The starting design is a 92-residue minibinder that lies against TsaE, a tRNA threonylcarbamoyladenosine biosynthesis protein from Pseudomonadota. Its long first helix supplies most of the interface, with help from its third.

Target sequence: MSESLTINTNNLSDFKHTVELIATACSASVRIIFLSGELGAGKTEFARSWLRQRGIQGQIKSPSFSMVESYLDHDGQAIHHMDLYRINAVSEIRCLGLEDYIDDQLIIEWANKGIAELITCDLSITITPRGSDGRTLHLESKNNAVIEEIRNTLHHRSA

Starting binder sequence: VRRRSPRQERKLAELRARNRQRYKRGLAEILYARLSKALAEEGEPLPSKDEFVARAIKFFDGNPEEEFLVFEILSSPDYGEKLLALFPKIMQ

The predicted pose of the binder on its target:
């Protein structure tokens, strides 16, 4: 059974701030994150804002060609940013050496390419357009505490 | 950019080296899967996966420009012809 939350953002600045709040609420135990949405929906910007919140500085490049980019947060914990855009089949996901990454934090763009057949996420985010400049974030987790902590964090900041 | 400790710098370097090796092998395996489809459509015999992957990794180690070309091949909607042209170079 999954719990869900829908968050509307009005522009890029609002989106980045919202992602930072989501990442703040998830600092405890959220390891595996699935990102889904059409090209240009904001998946890379979500990942970038999440990594910034975790203390990563400097250039954060989309891993669409390298498939995986790795970082260390402030505590020396590894975070891997994976992009499945170039993948045509679930069997090709296995070629990426997924077992090397699943024990760390793992942020996966284009997760609708079938990675759910291989691993379970802690948080799934689907990003869709909203009006001319906004985005809607559809969050889902099998752990209700994850969704409730995000909801509570957003409520306190918007007040 | 924020400065890391020497230990953190070593850990990050090790992660990136592992990612590089995984990338080469993963790319070779993806190429094999896609090339096998193209070769079957042409009626050509398929090499073993293990042989192809070993040769592709060796080929990329000796030809780094061709490794970057594979990005363009994988991004092209018409990659089949380009893969078939690359195959004999890999298997030499």
């Amino acid at each position: 059974m999954s719990e869900s939350l829908t968050i509307n953002t009005n522009n890029l600045s609002d989106f980045k701030h919202t992602v930072e709040l989501i990442a703040t609420a998830c600092s405890a135990s959220v390891r595996i994150i699935f990102l889904s949405g059409e090209l240009g929906a904001g998946k890379t910007e979500f990942a970038r804002s999440w990594l910034r919140q975790r203390g990563i500085q400097g250039q954060i490049k989309s891993p669409s060609f390298s498939m995986v980019e790795s970082y260390l947060d402030h505590d020396g914990q590894a975070i891997h940013h994976m992009d499945l855009y170039r993948i045509n089949a679930v069997s090709e996901i296995r070629c990426l050496g997924l077992e090397d990454y699943i024990d760390d934090q793992l942020i996966i763009e284009w997760a609708n390419k079938g990675i759910a057949e291989l691993i379970t996420c802690d948080l799934s985010i689907t990003i869709t357009p909203r009006g001319s400049d906004g985005r809607t974030l559809h969050l889902e987790s099998k752990n209700n505490a994850v969704i409730e902590e995000i909801r509570n964090t957003l409520h306190h900041r918007s007040a | 950019v924020r400065r890391r400790s020497p230990r953190q710098e070593r850990k990050l370097a090790e992660l990136r080296a592992r990612n590089r090796q995984r990338y080469k092998r993963g790319l070779a395996e993806i190429l094999y899967a896609r090339l096998s489809k193209a070769l079957a459509e042409e009626g050509e015999p398929l090499p073993s996966k293990d042989e192809f992957v070993a040769r592709a990794i060796k080929f990329f180690d000796g030809n780094p420009e061709e490794e970057f070309l594979v990005f363009e091949i994988l991004s092209s909607p018409d990659y089949g012809e380009k893969l078939l042209a690359l195959f004999p170079k890999i298997m030499q």

Along the first helix, binder K11 and L12 rest against target L72, binder N19 hydrogen-bonds to target S70 and Y101, and binder I30 meets target E92 and C95. Binder R22 forms salt bridges with target E99 and D100, as binder R34 does with target E92. From the third helix, F71 and S75 reach target F65 and R86, respectively.

All structures here, and all gains, losses and neutral effects, are computational estimates rather than measurements. Each variant is built on and compared with the working design, the best one so far.

Would the K11Y/R16T/E29Y variant bind the target more weakly than the starting design, or more strongly? Much more weakly, by prediction. Binder Y11 still lies against target L72 but loses lysine's hydrogen bond to the backbone of target G76. T16 gives up a faint contact with target S70, while Y29 meets target C95 as the glutamate did. Elsewhere, binder R18 lets go of target D100 and binder I30 of target C95, although binder R22 gains target L96. The lost hydrogen bonds may matter, but no single substitution can be blamed.

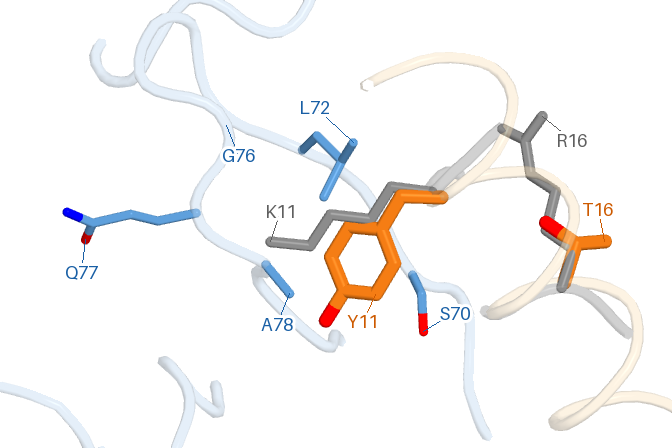
K11Y and R16T near target S70, L72 and G76, with old side chains in gray, new ones in orange and target residues in blue. Throughout, dashed lines are the polar contacts of just the one model drawn; the text follows the consensus of the predictions, so the two can differ.

What verdict would you give R2S/L74M? Neutral; predicted binding is about flat. S2, in the binder's opening loop, grazes target Q57, while M74 in the third helix loses leucine's light contacts with target M67 and R86. Binder Y23 adds a hydrogen bond to the backbone of target F65. These changes seem to be small or to cancel, and the starting design stays.

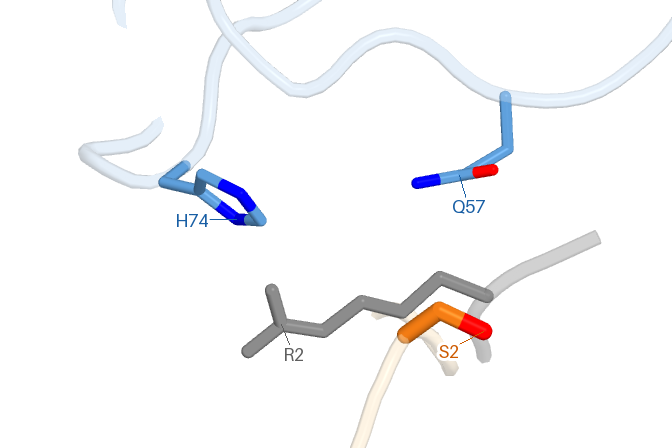
R2S near target Q57 and H74.

Would you classify Y23M as affinity-enhancing, affinity-reducing or neutral? Affinity-enhancing, in the model. Midway along the first helix, tyrosine leaned on target S66, whereas methionine settles among target M67, V68, L96 and Y101. A flexible, nonpolar side chain probably fits this hydrophobic patch better than a rigid ring with a polar tip. Y23M joins the working design.

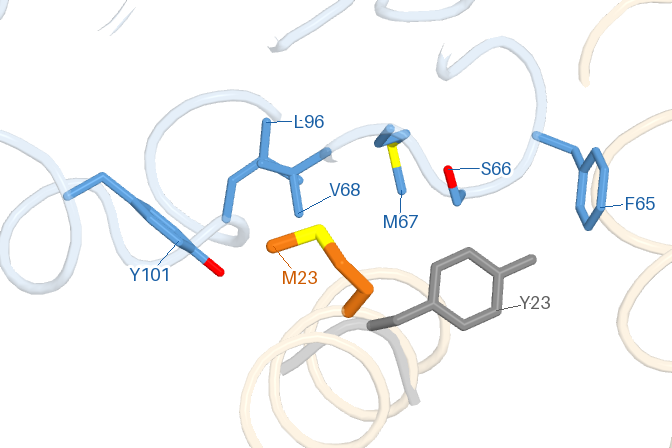
Y23M among target S66, M67, V68, L96 and Y101.

Is complex formation favoured or disfavoured by L15Y? Disfavoured, according to the prediction. Leucine at this first-helix position sits against target S70 and H80; tyrosine keeps H80 but trades S70 for target A78. The larger ring may be unable to sit where leucine does, and L15 stays.

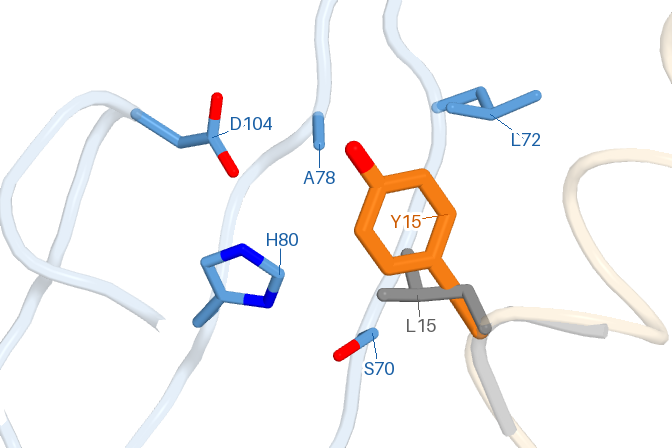
L15Y beside target S70, A78 and H80.

Is it true that K11R would impair recognition of the target? No; computed recognition holds about steady. Arginine preserves both the contact with target L72 and the hydrogen bond to the backbone of target G76. Either long side chain ending in a positively charged donor appears to serve, and the working design keeps lysine.

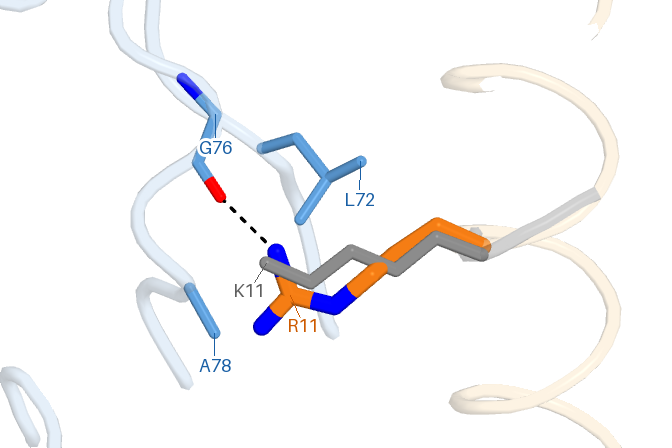
K11R beside target L72, G76 and A78.

Would R22Q/R34K bind more weakly than the working design, or more strongly? More weakly, the model suggests. Binder Q22 replaces the salt bridge to target D100 with hydrogen bonds to that residue and to the backbone of target L96 and G97. Binder K34 keeps the salt bridge to target E92 but loses target N88 and the hydrogen bond to the backbone of target R86. New contacts elsewhere, including a salt bridge from binder R16 to target E69, do not compensate. The charge at 22, arginine's broad hydrogen-bonding tip at 34, or both may be missed, and the arginines stay.

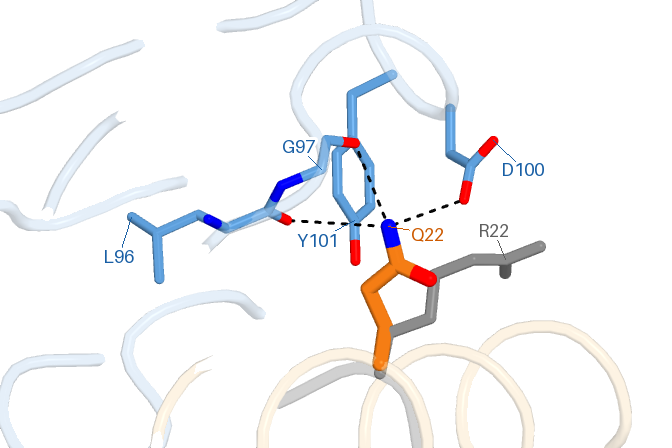
R22Q near target L96, G97 and D100.

What is your verdict on Q92R? Neutral; modelled binding hardly moves. The binder's last residue makes no lasting contact with the target as either glutamine or arginine, which probably explains the indifference. Binder R22 loses its packing against target D100 at no apparent cost. The substitution is not kept.

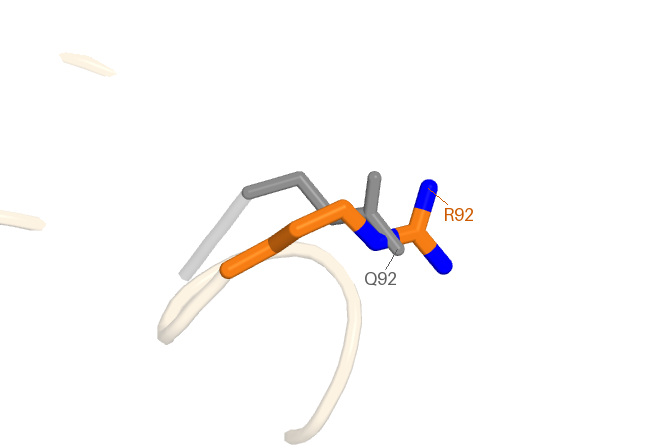
Q92R, with no target residue near enough to be drawn.

Does I30A belong with the affinity-enhancing, affinity-reducing or neutral substitutions? It is predicted to reduce affinity sharply. Isoleucine lay against target E92 and C95, and with alanine the binder can no longer be placed reliably on the target. New contacts therefore cannot be read, but a lone methyl group likely leaves too little nonpolar bulk to anchor this part of the helix. I30 stays.

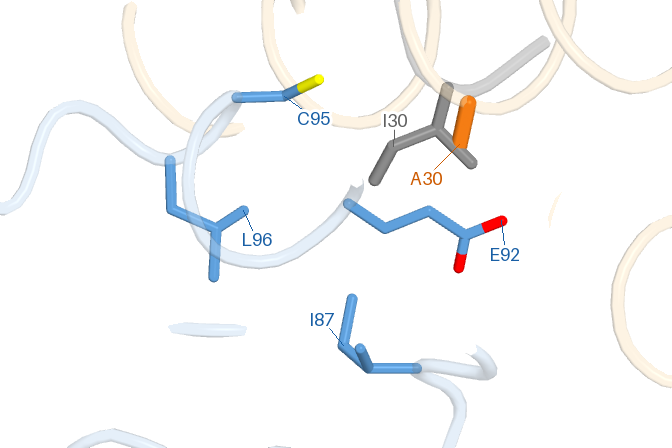
I30A laid onto the earlier design's pose, near target I87, E92, C95 and L96.

Does R4W/M23W favour or disfavour complex formation? It is computed to disfavour it. In the opening loop, W4 spreads over target L72, D73, H74 and G76, where arginine only brushed L72. W23 keeps target M67 but leaves target V68, L96 and Y101 for F65 and S66. This echoes the original tyrosine and suggests that leaving the hydrophobic patch costs more than the loop gains. Neither substitution is kept.

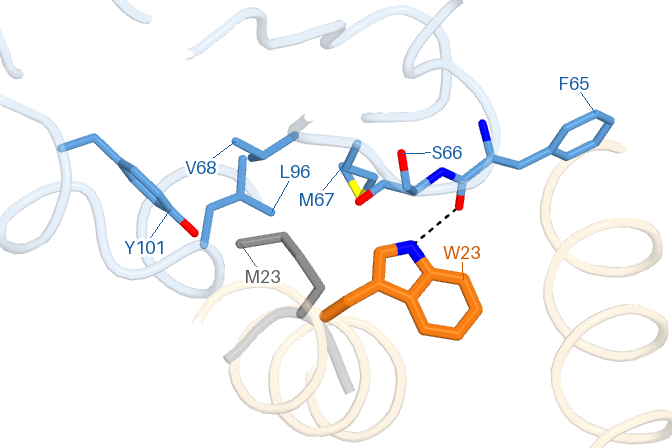
M23W among target F65, S66, M67, V68, L96 and Y101.

N19Q/M23F/R34Q would impair recognition of the target: true or false? True, and severely so in the prediction, which yields no trustworthy bound arrangement. The variant alters binder N19, which hydrogen-bonded to target S70 and Y101, binder M23 in the hydrophobic patch, and binder R34, which paired with target E92. A longer amide, a rigid ring and a lost charge could each contribute, but their effects cannot be separated. The working design is unchanged.

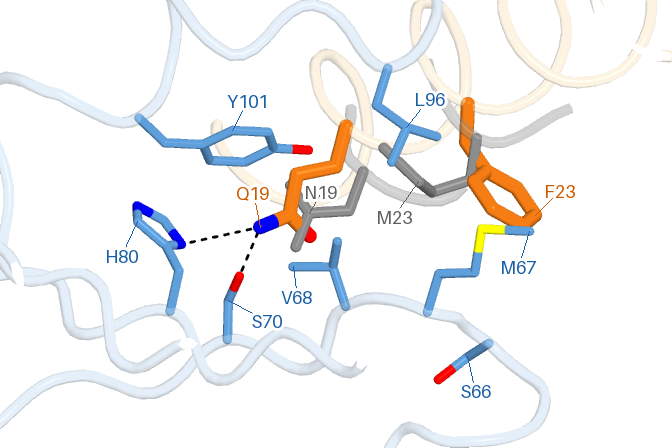
N19Q and M23F near target M67, V68, S70, L96 and Y101.

Would R4D/Q8L/I30V make binding weaker or stronger? Weaker, by the model's estimate. D4 loses a faint touch on target L72, and L8, like the glutamine before it, only skims the target around L72 and G76. V30 still meets target E92 and C95 with one carbon fewer, while binder N19 loses its hydrogen bond to target Y101. Reduced bulk at 30 would fit the alanine result, though it is not isolated here. The variant is set aside.

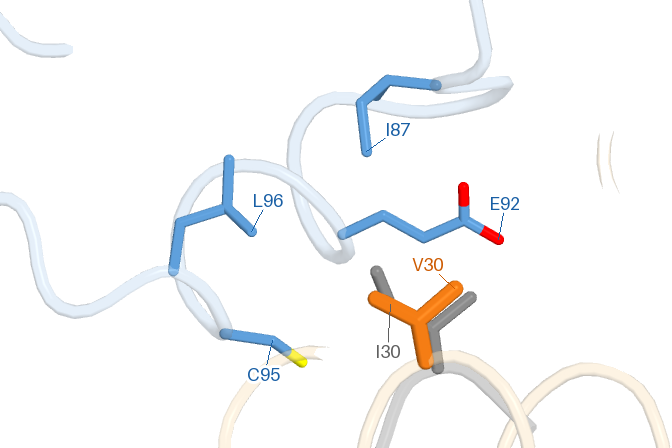
I30V near target I87, E92, C95 and L96.

How would you judge K11G/F71Y? Unfavourable; predicted binding goes down. G11 retains only a trace of contact with target L72 and loses the hydrogen bond to target G76; glycine also tends to loosen helices. Binder Y71 keeps target F65 and M67, adds target S66, and hydrogen-bonds through its own backbone to target R86. Binder Q8 gains a hydrogen bond to the backbone of target H74, while binder N19 loses the one to target Y101. Removing the lysine is a plausible but unproven cause, and neither substitution is kept.

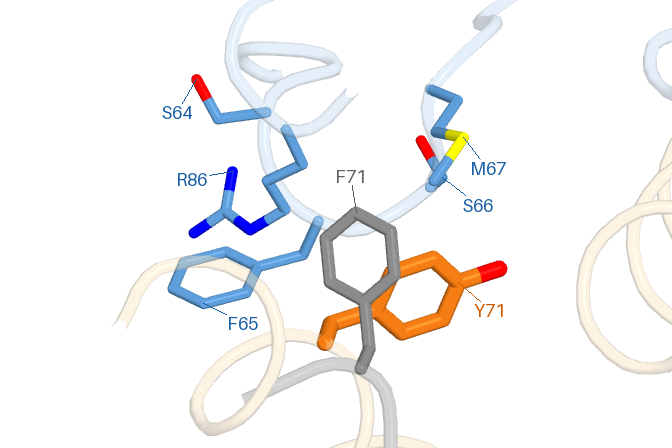
F71Y near target F65, S66, M67 and R86.

Is L12M affinity-enhancing, affinity-reducing or neutral? Affinity-reducing, as computed. Methionine meets target Y71 and L72 just as leucine did. Binder L15 gains target L72 and binder I30 gains target M67, while binder N19 again loses its bond to target Y101. These contacts do not clearly explain the decline. L12 stays.

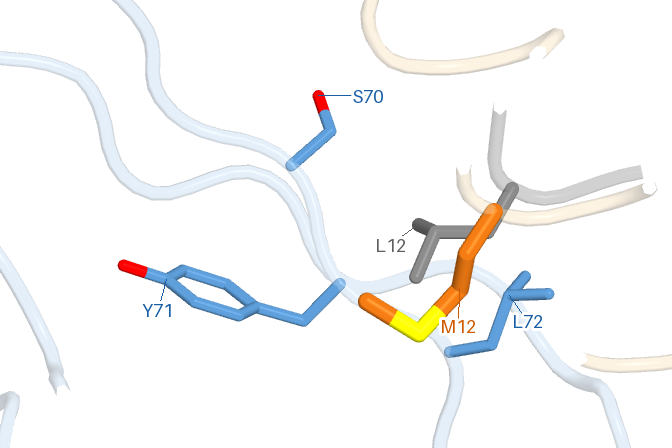
L12M beside target S70, Y71 and L72.

Is complex formation favoured or disfavoured by V1Q/G26A? Favoured, the prediction says. Q1 reaches target Q57, whereas the working design's valine had no stable contact. In the first helix, G26 scarcely reached target C95, but alanine rests against both C95 and target L96. Its methyl group may fill a small gap and steady the helix, though either substitution could be responsible. Both join Y23M in the working design.

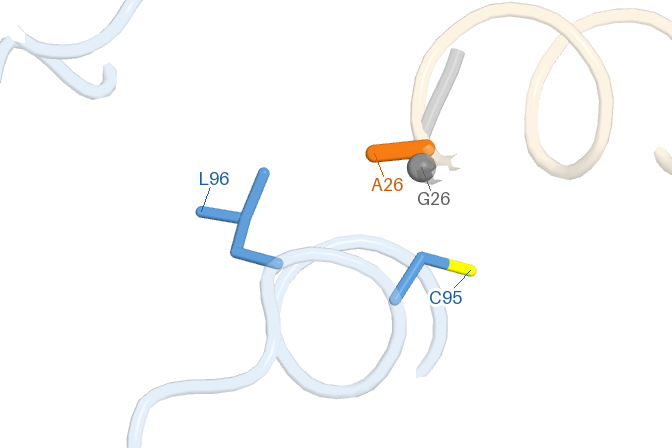
G26A beside target C95 and L96.

Is it true that R2D/N19T/A33L would impair recognition? No; recognition is expected to improve. D2 just brushes target Q57. T19 keeps the contact with target V68 and the hydrogen bond to target S70, and now also lies against S70, but gives up the bond to target Y101. L33 reaches target S91 and E92, where alanine made no lasting contact. Binder L15 gains target L72, while binder A26 loses target C95. Added packing along the helix may explain the gain, and the substitutions are carried forward together.

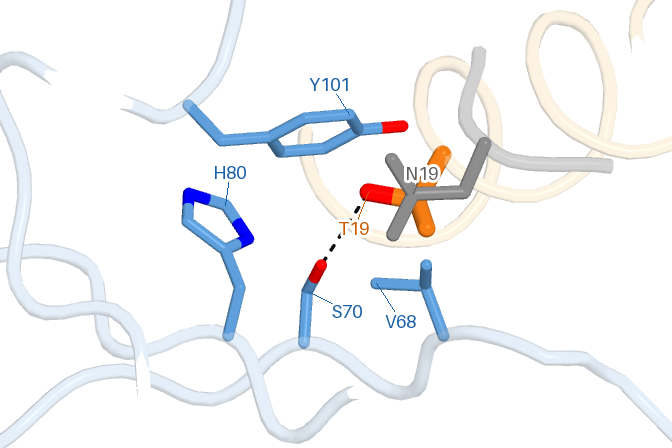
N19T near target V68, S70, H80 and Y101.

The best design overall carries V1Q/R2D/N19T/Y23M/G26A/A33L. It is predicted to bind far better than the start, with a confidently modelled interface.

Final binder sequence: QDRRSPRQERKLAELRARTRQRMKRALAEILYLRLSKALAEEGEPLPSKDEFVARAIKFFDGNPEEEFLVFEILSSPDYGEKLLALFPKIMQ

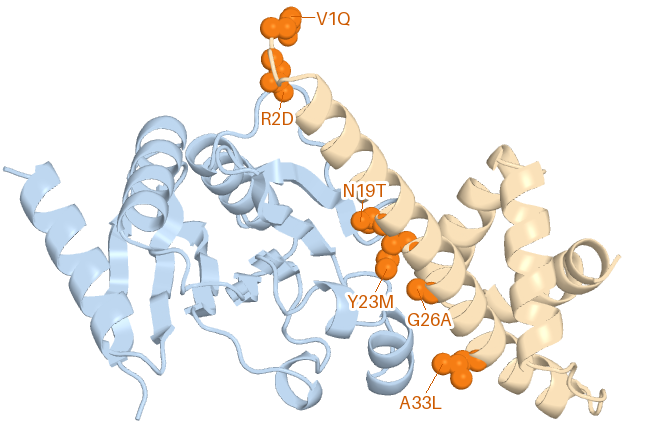
The whole final complex, with the target in pale blue, the binder in pale orange and the side chains that differ from the start as orange spheres.

Against this target, the predictions favour a long helix with closely fitted, nonaromatic hydrophobic side chains. Single substitutions give the clearest evidence: methionine at binder position 23 for the target's M67, V68, L96 and Y101 patch, isoleucine at 30, and leucines at 12 and 15. Binder T19, A26 and L33 also appear suitable, though they were tested only in combinations.

Around these, the predictions favour lysine or arginine at binder position 11 for the backbone of target G76, and arginines at 22 and 34 facing target D100 and E92. Binder F68, F71, L74 and S75 complete the interface over target F65 and R86. The changes to avoid are shrinking binder position 30, tyrosine at 15, methionine at 12 and aromatic rings at 23, along with, less certainly, removing the positive side chains at 11, 22 and 34.